Tuning a minibinder against a Bacillus helix-turn-helix protein

The target is a helix-turn-helix type 11 domain-containing protein from the Bacillus cereus group, and the sequence used may be only one domain of it.

Target sequence: MSKLSNCLYMIELLHARGKMRISELAELLEVKERMVRIYRDDIEMAGTVVILFRIHRYFLLKICLNKS

The site is a helical surface running from Arg40 to Lys67. One end is charged, with Arg40, Asp41, Asp42 and Glu44. A largely hydrophobic stretch follows, through Met45, Thr48, Ile51, Leu52 and Ile55 to Tyr58, Phe59 and Ile63, flanked by Arg54, His56 and Lys62. All structures and outcomes here come from prediction, with no binding measured.

Starting design: SRRRLRRIQLAIIVTTLANIAEVSGDPELMREMRKVKEALRRGDEREALRALRRMLKVLKEVARSMGGEEEEEEIEELFSELMRIIERLLRAAQ

The 94-residue binder meets the site mainly with helices 1 and 4, plus part of helix 3. Each candidate is built on the baseline, the best design so far, and compared with it. Mutations always refer to the binder.

The first candidate carries R2E and I20L, both in helix 1. Arg2 forms salt bridges with the target's Asp41 and Glu44 while lying near the like-charged Arg40, and Ile20 packs against the target's His56 and Phe59. As far as binding the target goes, the pair is predicted to be detrimental, so the baseline stands. Glu2 finds no stable partner. Leu20 keeps the same neighbours, but the binder's Ile12 loses Thr48 and its Phe79 loses Phe59. Leucine branches differently from isoleucine and may disturb the surrounding packing, though its effect cannot be separated from the charge reversal.

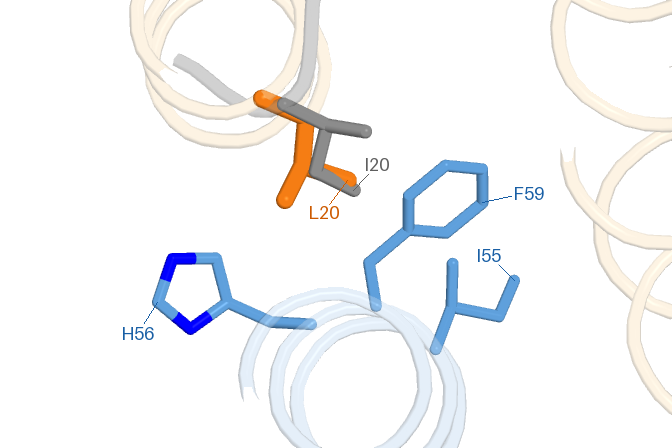
I20L beside target Ile55, His56 and Phe59, with the old side chain gray, the new one orange and the target's residues blue. These views use one predicted model apiece and draw its polar contacts as dashes; the text goes by what most predictions agree on, which may be fewer bonds.

The next candidate combines Q9M, A63L and L82R. Gln9 in helix 1 rests on the target's Met45 and hydrogen-bonds to Thr48, Ala63 in helix 3 sits against its Phe59, and Leu82 in helix 4 covers its Leu52 and Ile55. These mutations make predicted binding much weaker and are dropped. The binder can no longer be placed reliably on the target. Burying arginine's charge against two hydrophobic side chains is a plausible cause, although methionine also gives up the hydrogen bond and leucine needs more room than alanine.

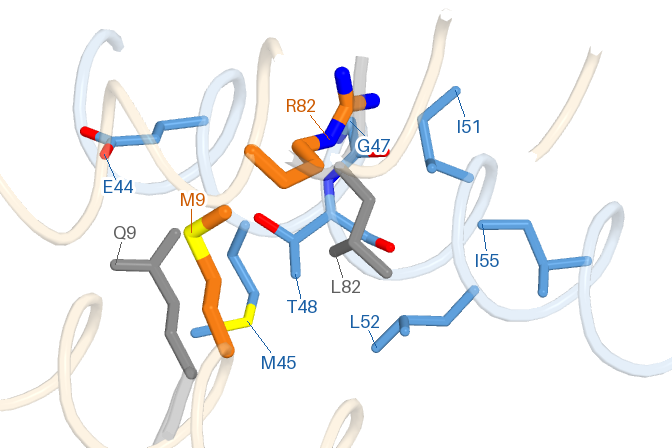
L82R and Q9M, with the variant laid onto the earlier design's pose, near target Met45, Thr48, Leu52 and Ile55.

I12L and I20H both alter helix 1, where Ile12 contacts the target's Thr48 and Leu52, and Ile20 its His56 and Phe59. Once this variant is adopted, the binder is expected to hold the target more loosely, so it is set aside. Leu12 only grazes Met45, Val49 and Leu52. His20 keeps the old partners, but the binder's Thr16 and Asn19 both lose the target's His56. A polar ring at position 20 may unsettle the fit around that histidine.

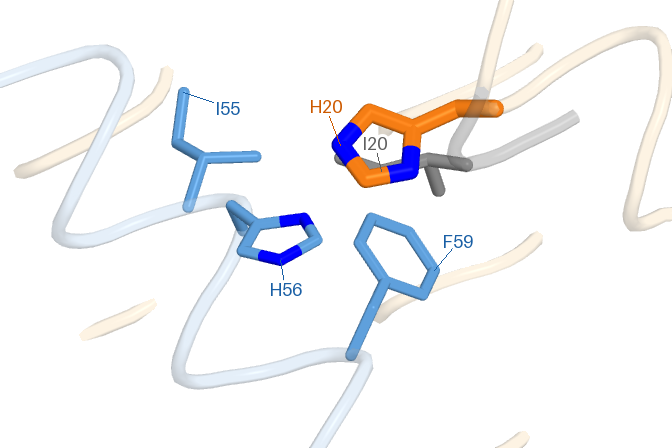
I20H next to target Ile55, His56 and Phe59.

Next come M66Q and I75M. Met66 in helix 3 lies against the target's Phe59 and Lys62, and Ile75 in helix 4 against its Tyr58. For modelled binding, the pair is about neutral, and the baseline is unchanged. Gln66 merely brushes Lys62 and Asn66, while Met75 reaches Ile55 as well as Tyr58. The binder's Phe79 also gains Ile55, and its Glu71 loses a hydrogen bond to Tyr58. The gains and losses may simply offset each other.

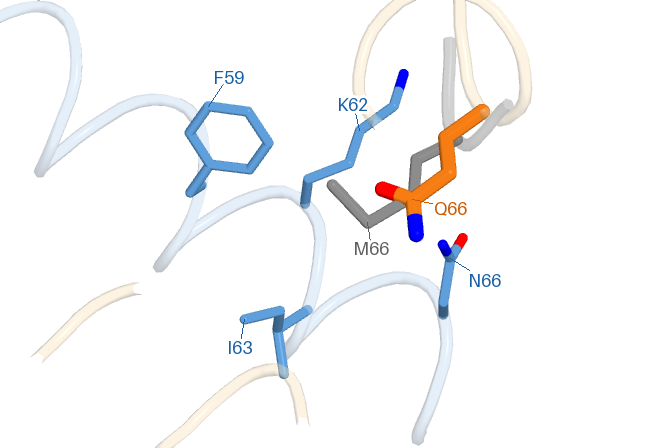
M66Q among target Phe59, Lys62, Ile63 and Asn66.

A63M and G67A enlarge two small residues. Ala63 touches the target's Phe59, and Gly67, in the following loop, just reaches its Tyr58. The mutations make computed binding weaker and are not kept. Met63 spreads across Ile55, Tyr58 and Phe59, and Ala67 remains marginal. Other contacts shift: the binder's Ile13, Ser24 and Glu71 gain packing, while its Ile12 loses Thr48 and Leu52 and its Phe79 loses Phe59. A large hydrophobic side chain at 63 may gain its contacts at the expense of others, and alanine may also restrict a loop that glycine left flexible.

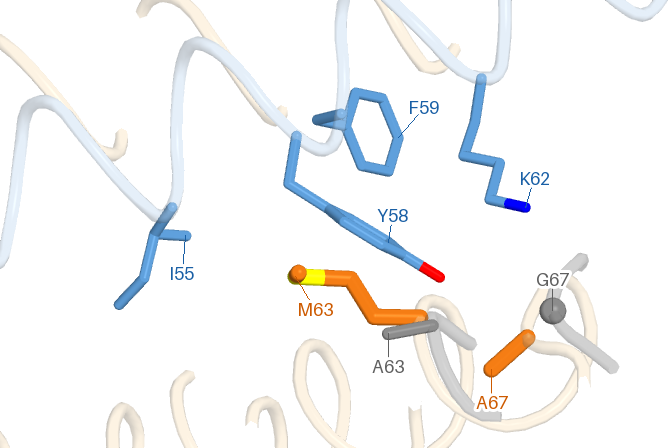
A63M and G67A with target Ile55, Tyr58, Phe59 and Lys62.

Another helix 1 candidate pairs I8L with I20Y. Ile8 packs against the target's Met45, and Ile20 against its His56 and Phe59. With this variant, the binder is predicted to bind far more loosely, and the baseline stays. No dependable bound arrangement emerges. Tyrosine is much the bigger change and could crowd the two target rings, but a contribution from Leu8 cannot be excluded.

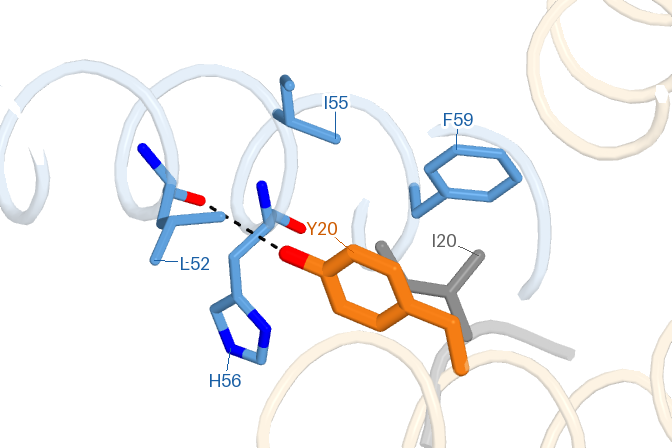
I20Y near target Leu52, Ile55, His56 and Phe59.

L5H and L82Y replace two leucines with rings. Leu5 in helix 1 contacts the target's Asp41 and Met45, and Leu82 its Leu52 and Ile55. Where predicted binding is concerned, the combination is severely detrimental and is discarded. The binder's placement is too uncertain to read contacts from. Both candidates that change Leu82 end this way, suggesting a snug hydrophobic spot that suits neither charge nor bulk, though each also carries other mutations.

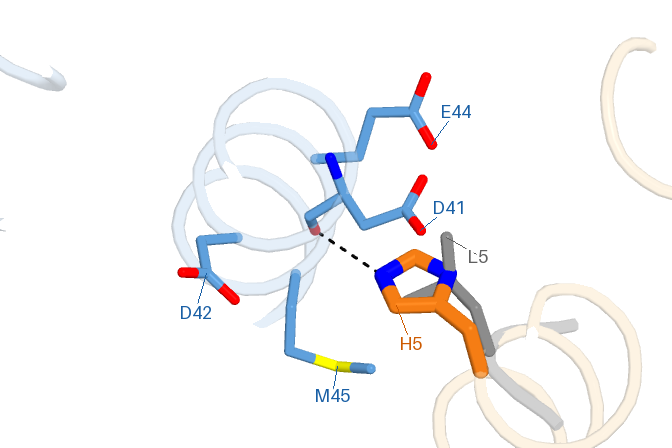
L5H alongside target Asp41, Asp42, Glu44 and Met45.

M66Q returns, now with E81Q and R88N in helix 4. Met66 contacts the target's Phe59 and Lys62, Glu81 leans on its Ile51, and Arg88 forms a salt bridge with its Glu44. The mutations leave expected binding essentially no different, so the baseline holds. Gln66 moves onto Ile63, Gln81 still meets Ile51, and the shorter, uncharged Asn88 has no lasting contact. Neither Met66 nor the Arg88 salt bridge appears essential, perhaps because both lie toward the ends of the interface.

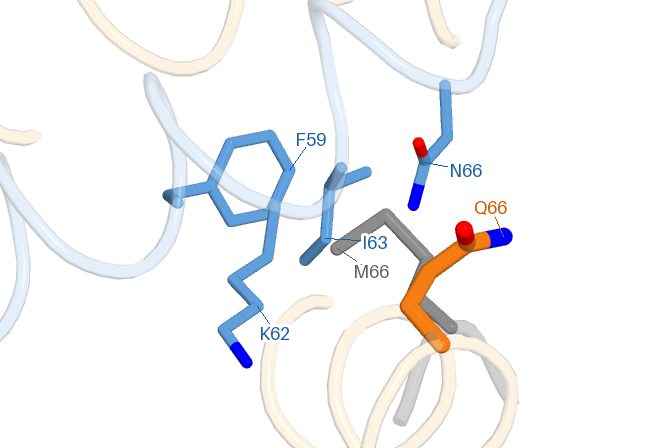
M66Q amid target Phe59, Lys62, Ile63 and Asn66.

The following candidate carries R2D and E77Q. Arg2 pairs with the target's Asp41 and Glu44, while Glu77 in helix 4 has only a faint contact with its Arg54. With these in place, the binder is modelled to bind much as before, and they are not carried forward. Asp2 forms a salt bridge with Arg40 but sits near the like-charged Asp41, and Gln77 makes no consistent contact. This mixed patch seems to offer either charge both a partner and a repulsion. The result also hints that the earlier loss with R2E and I20L owes more to position 20.

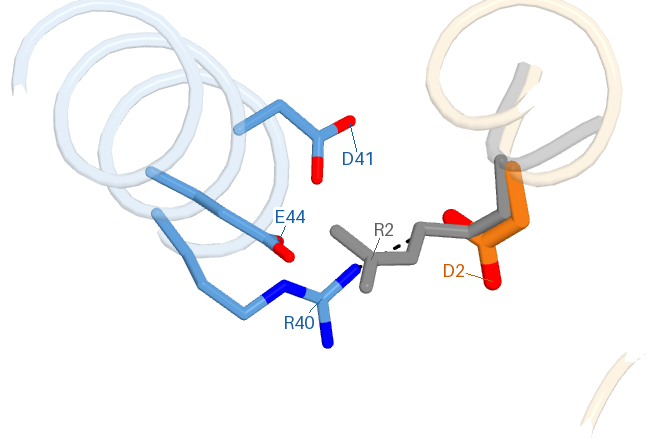
R2D facing target Arg40, Asp41 and Glu44.

R2A and Q9E follow. Arg2 again starts from its salt bridges to the target's Asp41 and Glu44, and Gln9 from its contacts with Met45 and Thr48. In terms of computed binding, the pair is roughly neutral and the baseline remains. Ala2 has no regular partner, while Glu9 preserves the Thr48 hydrogen bond and packs against Met45 and Thr48. The binder's Arg88 also loses its salt bridge. Glutamate can accept a hydrogen bond as glutamine does, which probably explains its tolerance, and Arg2 again looks dispensable.

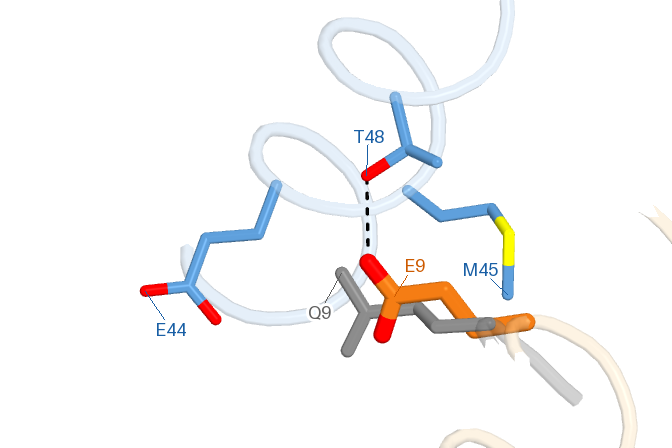
Q9E beside target Glu44, Met45 and Thr48.

I12A and V23A shorten two helix 1 side chains. Ile12 packs against the target's Thr48 and Leu52, and Val23 against its Ile63. The mutations make predicted binding stronger, and this candidate becomes the baseline. Both alanines touch the target only lightly, Ala12 at Met45 and Leu52 and Ala23 at Leu60, Ile63 and Lys67. On helix 4, Ile75 gains the target's Ile55 and Leu78 its Ile51, although the binder's Asn19 and Glu71 lose hydrogen bonds. Less bulk may let the helices settle better, and alanine favors helix formation, but neither mutation is tested alone.

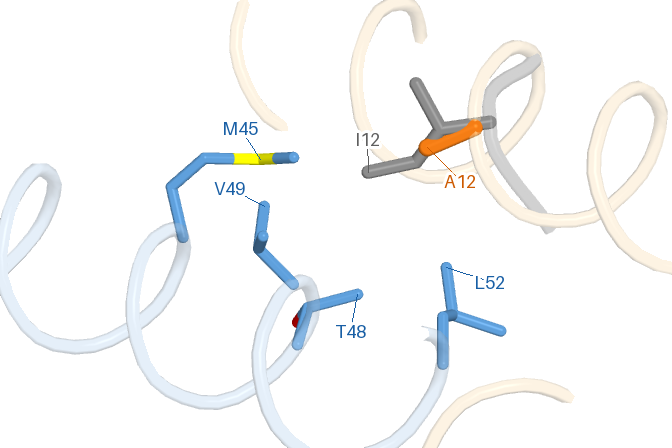
I12A with target Met45, Thr48, Val49 and Leu52.

On the new baseline, S1K and E70L change two loop residues. Ser1 skims the target's Asp41, and Glu70 has no persistent target contact. Once they are introduced, the binder is expected to bind more loosely, so both are rejected. Neither Lys1 nor Leu70 engages the target consistently, and the contacts do not explain the loss.

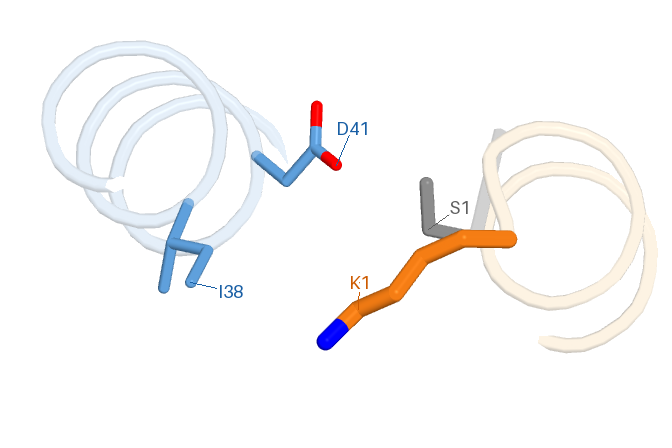
S1K near target Ile38 and Asp41.

E72S, E74D and L78F come next. Glu72, in the loop, lightly touches the target's Tyr58. In helix 4, Glu74 forms a salt bridge with the target's Arg54, and Leu78 packs against its Ile51, Arg54 and Ile55. For predicted binding, the set is strongly detrimental and is dropped. No trustworthy complex is obtained. The shorter aspartate may fail to reach Arg54, and phenylalanine may fit poorly where leucine sat.

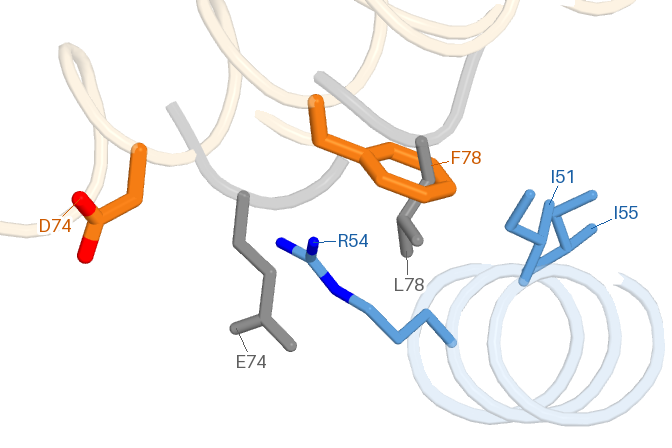
L78F and E74D by target Ile51, Arg54 and Ile55.

L78F is tried again with E74M and E81S, so the affected contacts are Glu74 with the target's Arg54, Leu78 with its Ile51, Arg54 and Ile55, and Glu81 with its Ile51. The mutations make modelled binding weaker, and the baseline stands. Met74 trades the salt bridge for packing on Tyr58. Phe78 keeps Arg54 and Ile55 but swaps Ile51 for Tyr58, Ser81 still meets Ile51, and the binder's Ile75 loses Ile55. Since a complex still forms, Phe78 alone probably does not account for the previous collapse. Both candidates alter 74 and 78 together, so either position could be behind the decline.

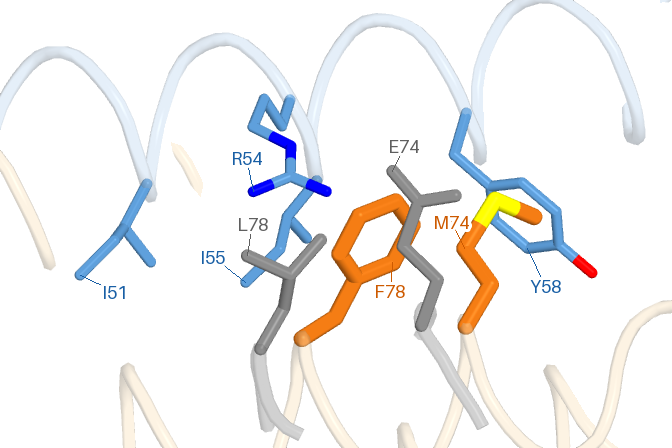
L78F and E74M against target Ile51, Arg54, Ile55 and Tyr58.

Another candidate joins I20T with R88K. In this baseline Ile20 contacts the target's Ile55, His56 and Phe59, and Arg88 pairs with its Glu44. With the variant adopted, the binder is predicted to hold on less tightly, so it is not kept. Lys88 retains the salt bridge. Thr20 hydrogen-bonds to His56 and stays on Phe59 but loses Ile55. Because an earlier candidate tolerates losing Arg88's charge, position 20 is the likelier cause, with a hydrogen bond apparently not repaying the lost hydrophobic packing.

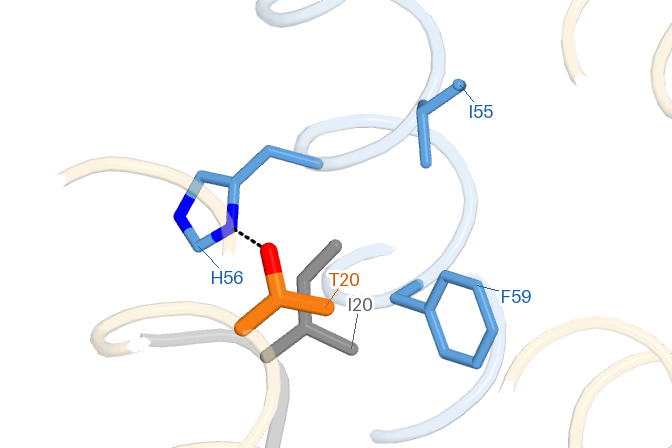
I20T next to target Ile55, His56 and Phe59.

I8R, A63Q and E76D are tested together. Ile8 rests on the target's Met45, Ala63 on its Phe59, and Glu76 in helix 4 has no stable target contact. As far as binding goes, the set is predicted to be beneficial, and it becomes the baseline. Arg8 keeps the Met45 packing and adds a salt bridge with Asp42. Gln63 packs against Tyr58 and Phe59 and hydrogen-bonds to Tyr58, while Asp76 remains uninvolved. Arginine and glutamine both have a carbon stem for packing and a polar tip, which may suit these spots better than the purely hydrophobic replacements tried earlier. Their separate contributions are unknown.

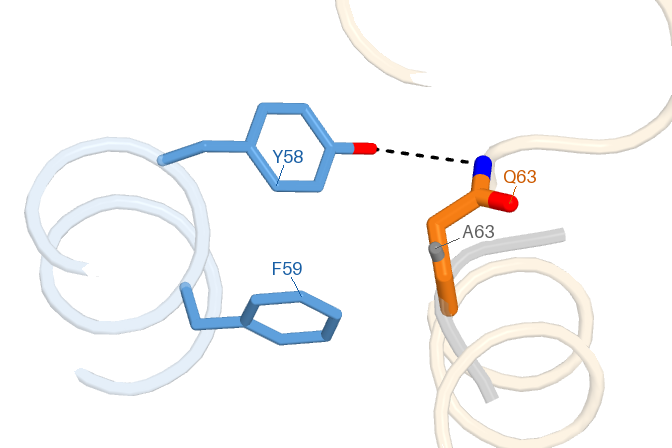
A63Q with target Tyr58 and Phe59.

This is the best design overall, carrying I8R, I12A, V23A, A63Q and E76D. Its predicted binding is far better than that of the starting design, and its interface is modelled with confidence.

Final design: SRRRLRRRQLAAIVTTLANIAEASGDPELMREMRKVKEALRRGDEREALRALRRMLKVLKEVQRSMGGEEEEEEIDELFSELMRIIERLLRAAQ

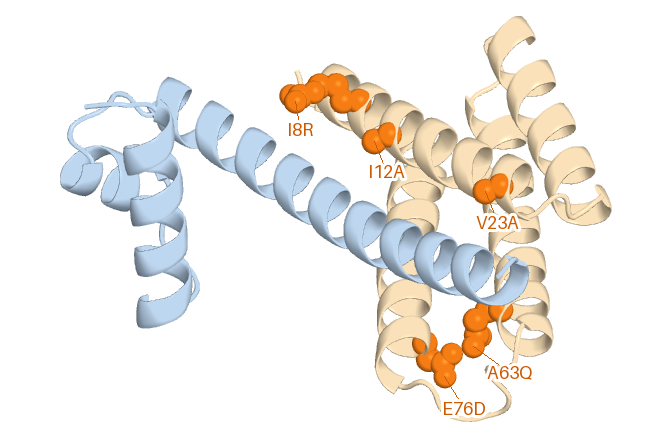
The whole final complex, with the target pale blue, the binder pale orange and side chains that differ from the start as orange spheres.

For this target, the predictions favor a closely fitted hydrophobic centre. On the binder, that means Ile20 against the target's His56 and Phe59, Leu82 against Leu52 and Ile55, and Leu78 against Arg54 and Ile55, supported by Leu5, Ile13, Thr16, Leu59, Ile75, Phe79 and Ile85. Small side chains are favored at binder positions 12 and 23, at least as a pair.

Around that centre, the predictions favor side chains that reach a specific polar partner: the binder's Arg8 to the target's Asp42, Gln9 to Thr48, Gln63 to Tyr58 and Glu74 to Arg54. Binder positions 2, 66 and 88 appear more forgiving. Although every candidate changes several residues at once, the pattern argues against replacing Ile20, putting charge or a ring at 82, placing a large hydrophobic residue at 63, or combining phenylalanine at 78 with the loss of Glu74.